Designing a nanobody against a SecDF P1 head subdomain protein

The target is a SecDF P1 head subdomain-containing protein from Cypionkella sp., possibly just one domain of it.

Target sequence: MNFRALALITLLQPVCPVFAEGAPFLSFELGGQTLEMPPEAIASVTLRKDYSDLDALDVTLIAAWTQRMADFTQDPQGQMMAIKVCGKLVAEPALQSQILNGRFMLTGDYQTVHAARASLGNRTCLN

Starting nanobody: QVQLQESGGGLVQPGGSLRLSCAASGDIFSINLVGWYRQSPGKQRELVATIFDDGETHHVYSVKGRFTISRENAKNAWYLQMNSLKPEDTGVYYCHANLRDLEQSWGQGTQVTVSS

Predicted starting complex, target first:
């Protein structure tokens, strides 16, 4: 039986979230629902500047995952969508419209965006 | 297609240094990023360092400060400078390229052995 109690045994050992069970490669949380994606869902990752001249990742999914993302985001209504890479929160934008084409931007602080670039670009969790 | 060829491995004492080289040929303009991976005996292949086409680098914690990935554009070559080598760095080191369109290429590997 694999309880979260293992993650709570921090008194004797540091929490090691990298041990596979609690750290999906890529996940989205929206309206109480979660969508998880494996590394092979990523078609491309490009570093660019957003409208505020901040670093952002332009992410495109492979076709097989485009419909699942569209379904997941079908009624966004400005809700916050938490985006995690390897268990680390990268961005939490307010989602104003459905993501129909499997393409989205990740924006956040510099260190978080660039760590995500390394993991997404190599299609493996780094740390 | 892209072909990768590693060189520079060998036997070295703890605290020593080696420089691995990776030469690319073929459709080199399709390369998005290059990484060095290693495989220790009985373990899975793991990423050690990566360099993107814009020159940004990333090194895993266990080698940060000791290893440096770099690129020489004029030679279509990438390097892994390995300093302060430890016995746990022993393994086969592979050059890897991610290409546009989800393709990838691996070199044949070069053995690094750190022992007294």
């Amino acid at each position: 039986m694999n309880f979260r109690a293992l993650a709570l045994i921090t008194l004797l050992q540091p929490v090691c979230p990298v041990f596979a069970e609690g750290a999906p490669f890529l996940s989205f949380e929206l309206g109480g629902q979660t969508l998880e994606m494996p590394p092979e869902a990523i078609a491309s990752v490009t570093l660019r500047k957003d409208y505020s001249d901040l670093d952002a990742l332009d992410v495109t999914l492979i076709a097989a995952w485009t419909q699942r993302m569209a379904d997941f985001t079908q009624d966004p209504q400005g809700q916050m969508m938490a985006i995690k890479v390897c268990g680390k929160l990268v961005a939490e934008p307010a989602l104003q419209s459905q993501i129909l084409n499997g393409r989205f931007m990740l924006t956040g602080d510099y260190q978080t965006v660039h760590a995500a670039r390394a993991s997404l670009g190599n299609r493996t969790c780094l740390n | 297609q892209v072909q990768l060829q590693e060189s520079g491995g060998g036997l070295v004492q703890p605290g020593g240094s080696l420089r691995l080289s990776c030469a690319a040929s073929g459709d080199i303009f399709s390369i998005n990023l290059v990484g060095w991976y290693r495989q220790s005996p009985g373990k899975q292949r793991e990423l050690v360092a990566t360099i993107f086409d814009d020159g940004e680098t990333h090194h895993v914690y266990s080698v940060k400060g000791r290893f440096t990935i770099s690129r020489e554009n004029a030679k279509n070559a990438w390097y892994l400078q390995m300093n302060s080598l430890k016995p746990e760095d022993t393994g086969v080191y592979y050059c890897h390229a991610n290409l546009r369109d989800l393709e990838q290429s691996w070199g044949q590997g070069t053995q690094v052995t750190v022992s007294s």

The site centers on the target's helical stretch from H114 to N122, along with the following loop and nearby A43. Numbering runs sequentially along each chain and follows no antibody scheme. Every structure and effect here comes from computer prediction, not measurement. Each round makes one replacement in the incumbent, the best binder so far.

1. Binder D54, in CDR2, forms a salt bridge with target R117. What does D to W at position 54 do? Result: Predicted affinity is much lower. No reliable binding arrangement emerges, perhaps because a bulky neutral ring cannot replace the charge pairing.

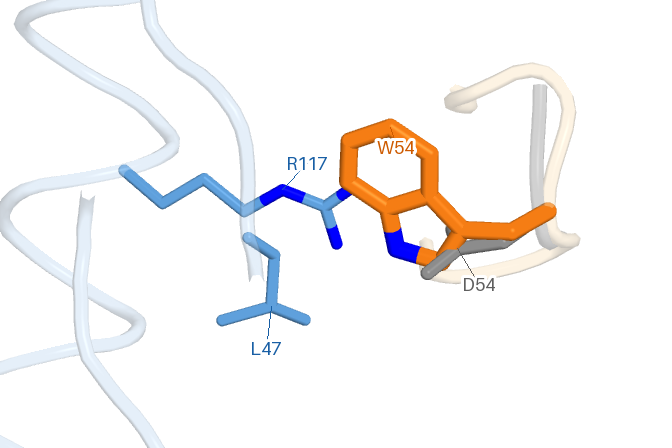
D to W at position 54, overlaid on the earlier pose near target L47 and R117, with the old side chain gray, the new one orange and target residues blue. Here and below, any dashes link polar atoms that lie close in one sampled model; a bond that most other predictions lack is treated as absent in the text.

2. In CDR3, binder N98 hydrogen-bonds to the backbone of target G121. How does N to W at position 98 fare? Result: The calculation strongly favors it, making this the incumbent. W98 hydrogen-bonds to the backbone of target N122 and rests against N122 and R123. The indole probably helps by combining a hydrogen-bond donor with a broad surface.

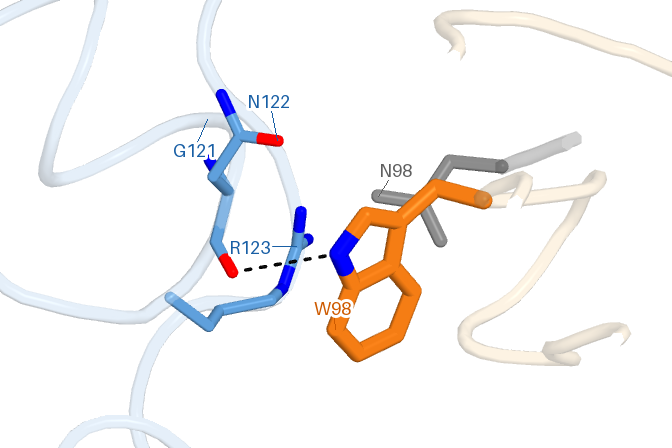
N to W at position 98, with target G121, N122 and R123.

3. Binder E56, in CDR2, lies against target H114 and R117, hydrogen-bonding to the first and forming a salt bridge with the second. What follows from E to G at position 56? Result: This is predicted to weaken binding greatly. Glycine only grazes R117, and binder F52, H58 and Y61 lose contacts with target A118, H114 and N127, respectively. A side chain here may help seat the wider interface.

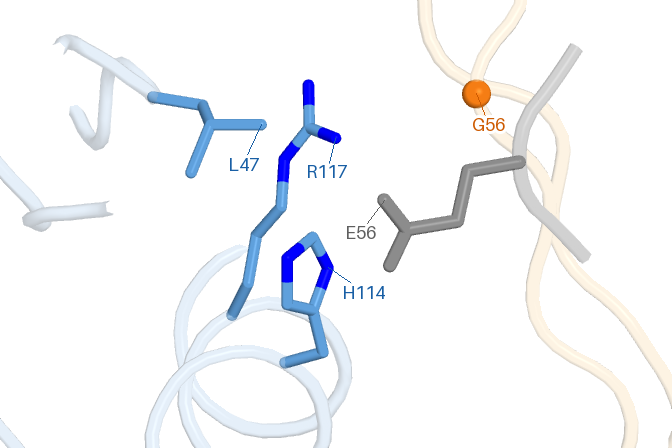
E to G at position 56, with target L47, H114 and R117.

4. Binder T50, also in CDR2, touches target N122 and hydrogen-bonds to it. What about T to R at position 50? Result: The replacement is heavily disfavored by the calculation. The binder's placement becomes uncertain, suggesting that long, charged arginine cannot reproduce threonine's close fit.

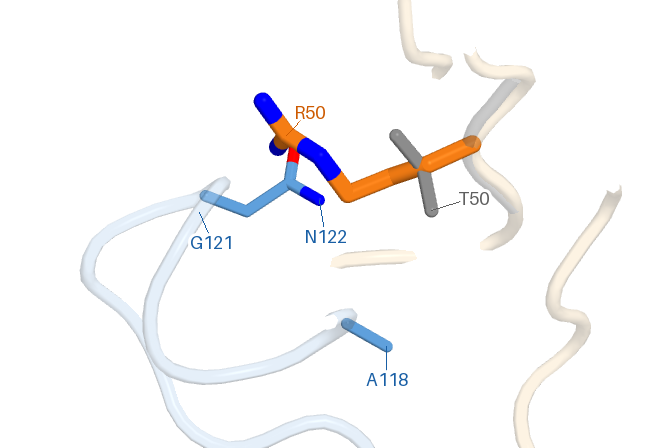
T to R at position 50, overlaid on the earlier pose near target A118, G121 and N122.

5. Binder D54 pairs with the positive charge of target R117. How does D to Q at position 54 compare? Result: It is expected to reduce affinity sharply. No dependable complex is predicted, so polarity without charge seems insufficient, though glutamine's extra length may also matter.

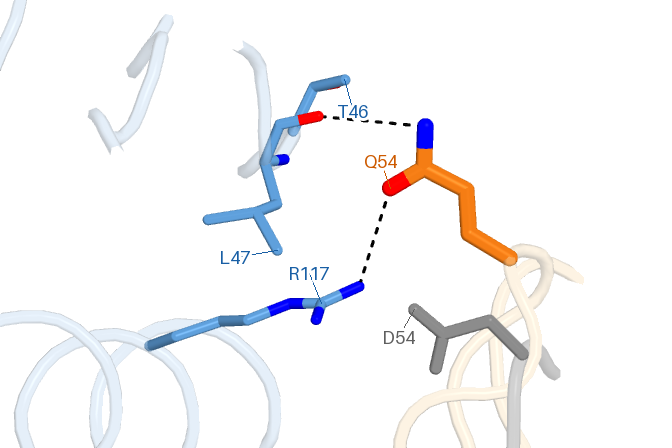
D to Q at position 54, with target T46, L47 and R117.

6. In CDR1, binder L33 rests on target G121 and N122. What comes of L to I at position 33? Result: Predicted affinity is essentially unchanged, and the incumbent stays. I33 touches G121 but not N122, suggesting that leucine's nonpolar contact with N122 adds little.

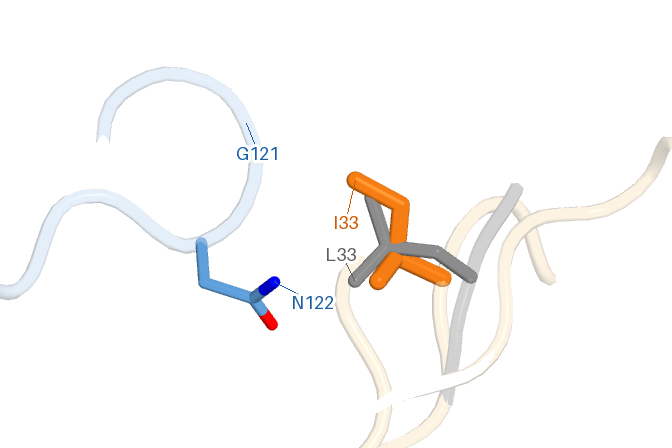
L to I at position 33, with target G121 and N122.

7. Binder W98 covers target N122 and R123 and hydrogen-bonds to the N122 backbone. What does W to G at position 98 do? Result: Predicted affinity falls steeply. The model finds no convincing arrangement, plausibly because both the ring's surface and its donor are gone.

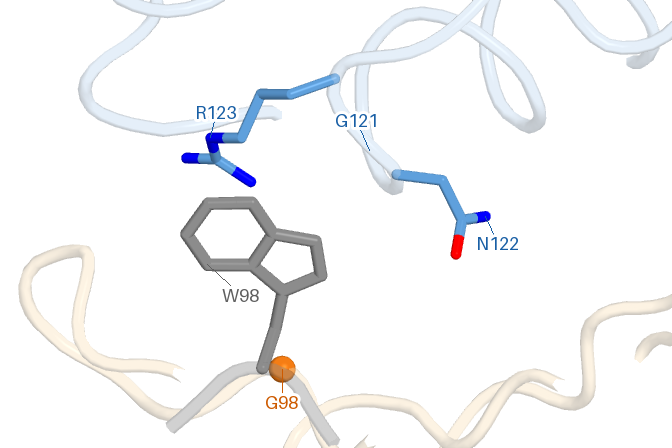
W to G at position 98, overlaid on the earlier pose near target G121, N122 and R123.

8. Binder L102, in CDR3, sits against A43 on a target strand. How does L to F at position 102 fare? Result: Predicted affinity is lower, so leucine stays. F102 still meets A43, and the contacts do not explain the loss.

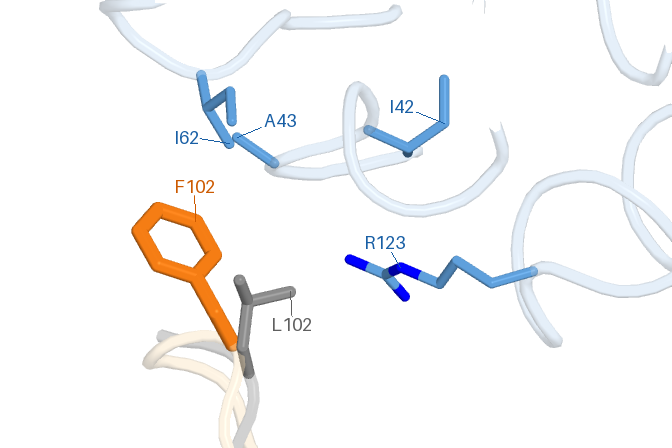
L to F at position 102, with target I42, A43, I62 and R123.

9. The incumbent retains the salt bridge from its D54 to target R117. What happens with D to Y at position 54? Result: The calculation strongly disfavors it. As with tryptophan and glutamine, the binder has no trustworthy placement. All three are neutral, which points to the negative charge as the missing feature.

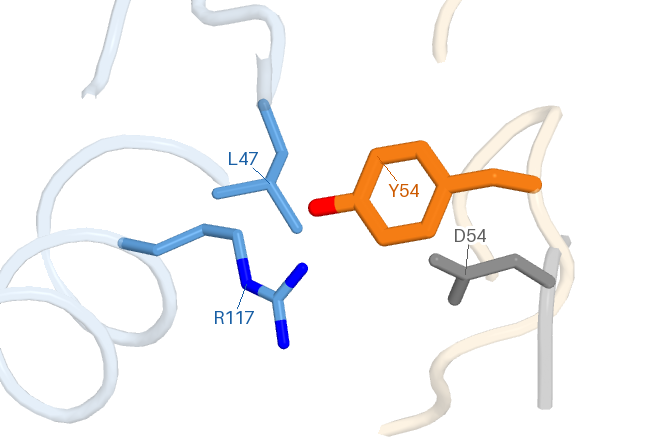
D to Y at position 54, with target L47 and R117.

10. Binder L33 offers target G121 and N122 a hydrocarbon surface. What is the effect of L to N at position 33? Result: It is expected to enhance affinity, and N33 joins W98 in the incumbent. Asparagine hydrogen-bonds to target N122 and the G121 backbone. Its amide, both donor and acceptor, likely suits these polar groups better than leucine or isoleucine does.

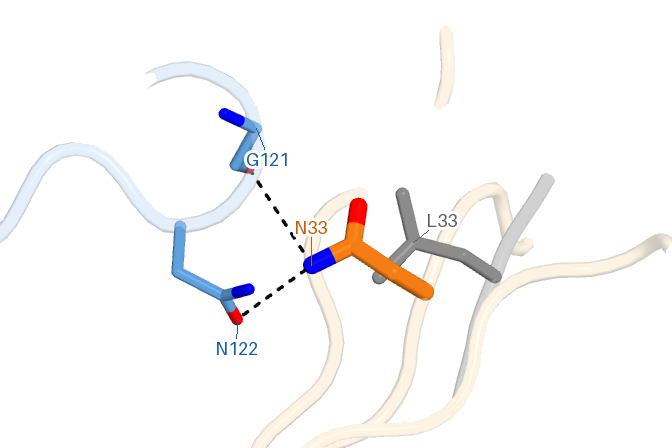
L to N at position 33, with target G121 and N122.

11. Binder F52, in CDR2, lies across target R117, A118 and G121. What about F to S at position 52? Result: Much weaker binding is predicted. The complex cannot be modelled with confidence. Alanine and glycine leave a shallow patch on the helix, which a ring probably covers far better than serine can.

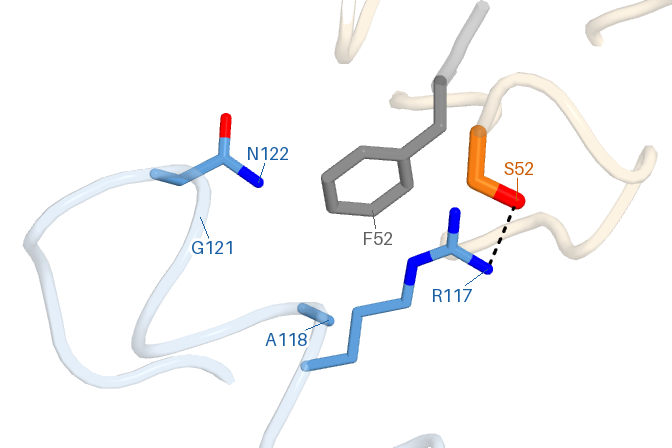
F to S at position 52, with target R117, A118, G121 and N122.

12. Binder E56 has a hydrogen bond to target H114 and a salt bridge to R117. How does E to H at position 56 compare? Result: The calculation rates the two about equally, and E56 stays. H56 touches target L47 and H114. Binder E46 gains a hydrogen bond to target N127 as binder Y61 loses one, binder H58 trades target H114 for A115, and binder L47 leaves target L126. New contacts may offset the lost ones, compensation that glycine lacks.

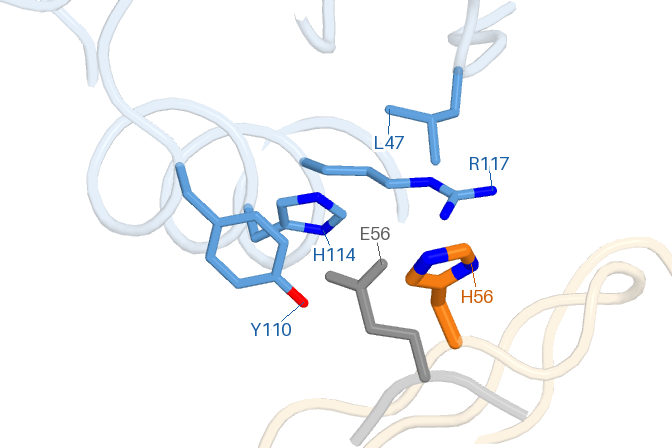
E to H at position 56, with target L47, Y110, H114 and R117.

13. Binder H58, in CDR2, leans on target H114 and A118. What follows from H to F at position 58? Result: A large drop in affinity is expected. F58 keeps A118 but exchanges H114 for target L126. Binder N33 loses its hydrogen bond to target G121, while binder E56 and V60 lose packing against target R117 and L126, respectively. The larger, nonpolar ring may shift how the binder sits.

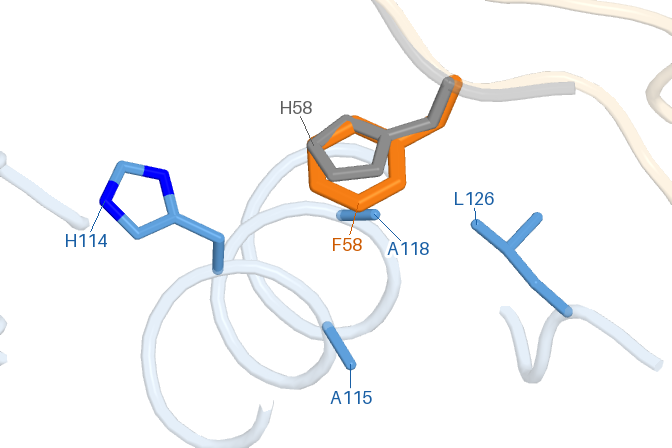
H to F at position 58, with target H114, A115, A118 and L126.

14. Binder W98 spans target N122 and R123, with a hydrogen bond to the N122 backbone. What does W to T at position 98 do? Result: Predicted affinity is far lower. Threonine merely brushes target G121. Although it can hydrogen-bond, it appears too short to reach the backbone as asparagine and tryptophan do.

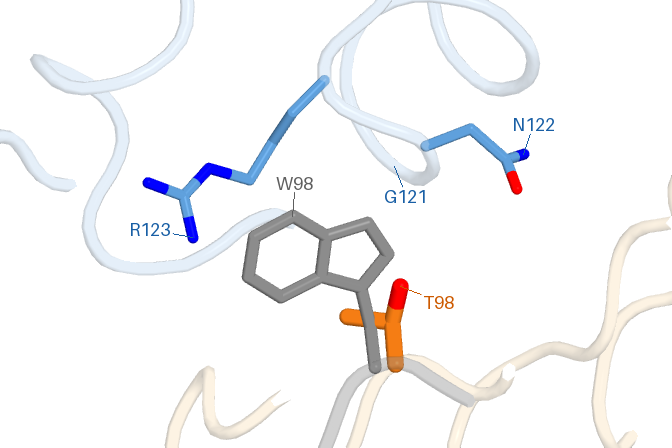
W to T at position 98, with target G121, N122 and R123.

15. Binder N33 hydrogen-bonds to target N122 and the G121 backbone. How does N to D at position 33 fare? Result: It is predicted to weaken binding severely, with no reliable arrangement found. Aspartate lacks the amide's donor, but so do the tolerated leucine and isoleucine, so burying a negative charge is the likelier problem.

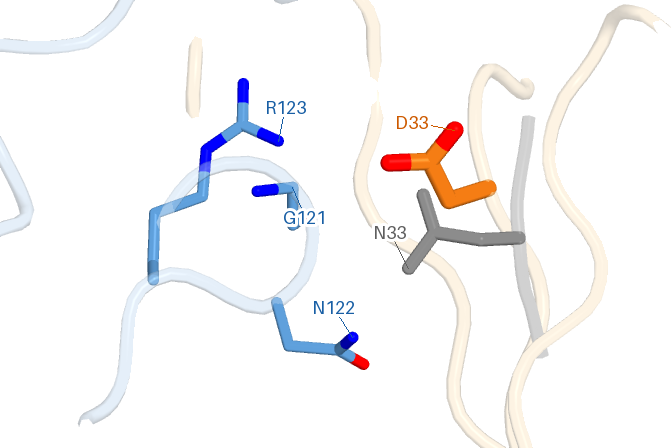
N to D at position 33, with target G121, N122 and R123.

16. Binder T50 sits against target N122 and shares a hydrogen bond with it. What comes of T to D at position 50? Result: This is strongly disfavored by the calculation, and the binder's placement is unclear. With arginine also faring poorly, the position seems to prefer a small, neutral side chain.

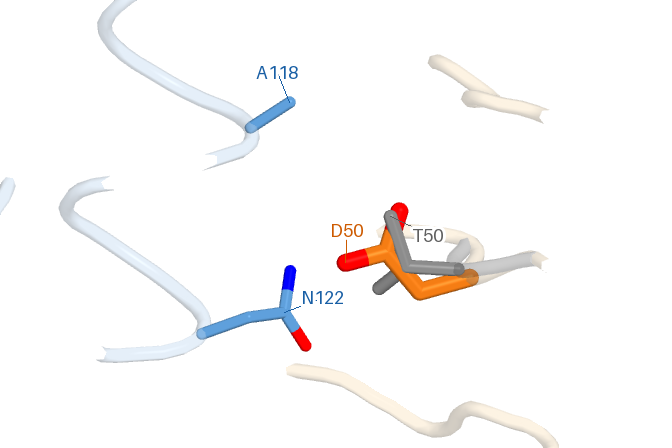
T to D at position 50, overlaid on the earlier pose near target A118 and N122.

The best design is the incumbent from round 10, carrying N to W at position 98 and L to N at position 33. Its predicted affinity is much higher than the starting nanobody's, and its interface is modelled with confidence.

Final sequence: QVQLQESGGGLVQPGGSLRLSCAASGDIFSINNVGWYRQSPGKQRELVATIFDDGETHHVYSVKGRFTISRENAKNAWYLQMNSLKPEDTGVYYCHAWLRDLEQSWGQGTQVTVSS

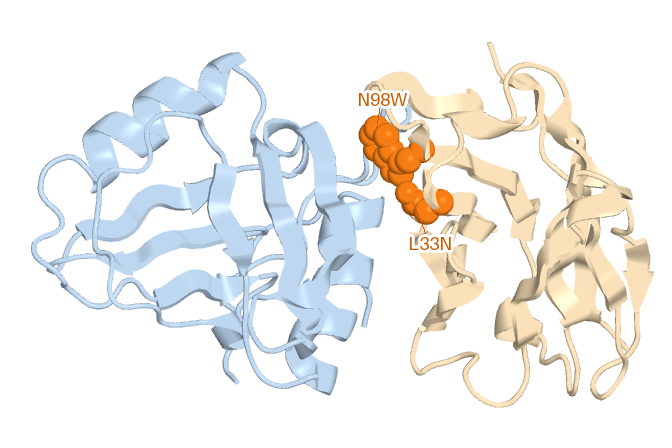
The final complex, with the target pale blue, the binder pale orange and the side chains that differ from the start as orange spheres.

Against this target, the predictions favor neutral hydrogen-bonding side chains around G121 and N122: binder N33, T50 and W98, whose ring also covers target R123. Along the helix, they favor aromatic F52, negatively charged D54 facing target R117, and histidine over phenylalanine at binder position 58. Position 56 accepts glutamate or histidine. Binder L102 meets target A43, while framework residues L47, V60 and Y61 contact the target's terminal loop, though their importance is untested. The calculations advise against charge at binder positions 33 and 50, neutral residues at 54, very small side chains at 52, 56 and 98, and phenylalanine at 102.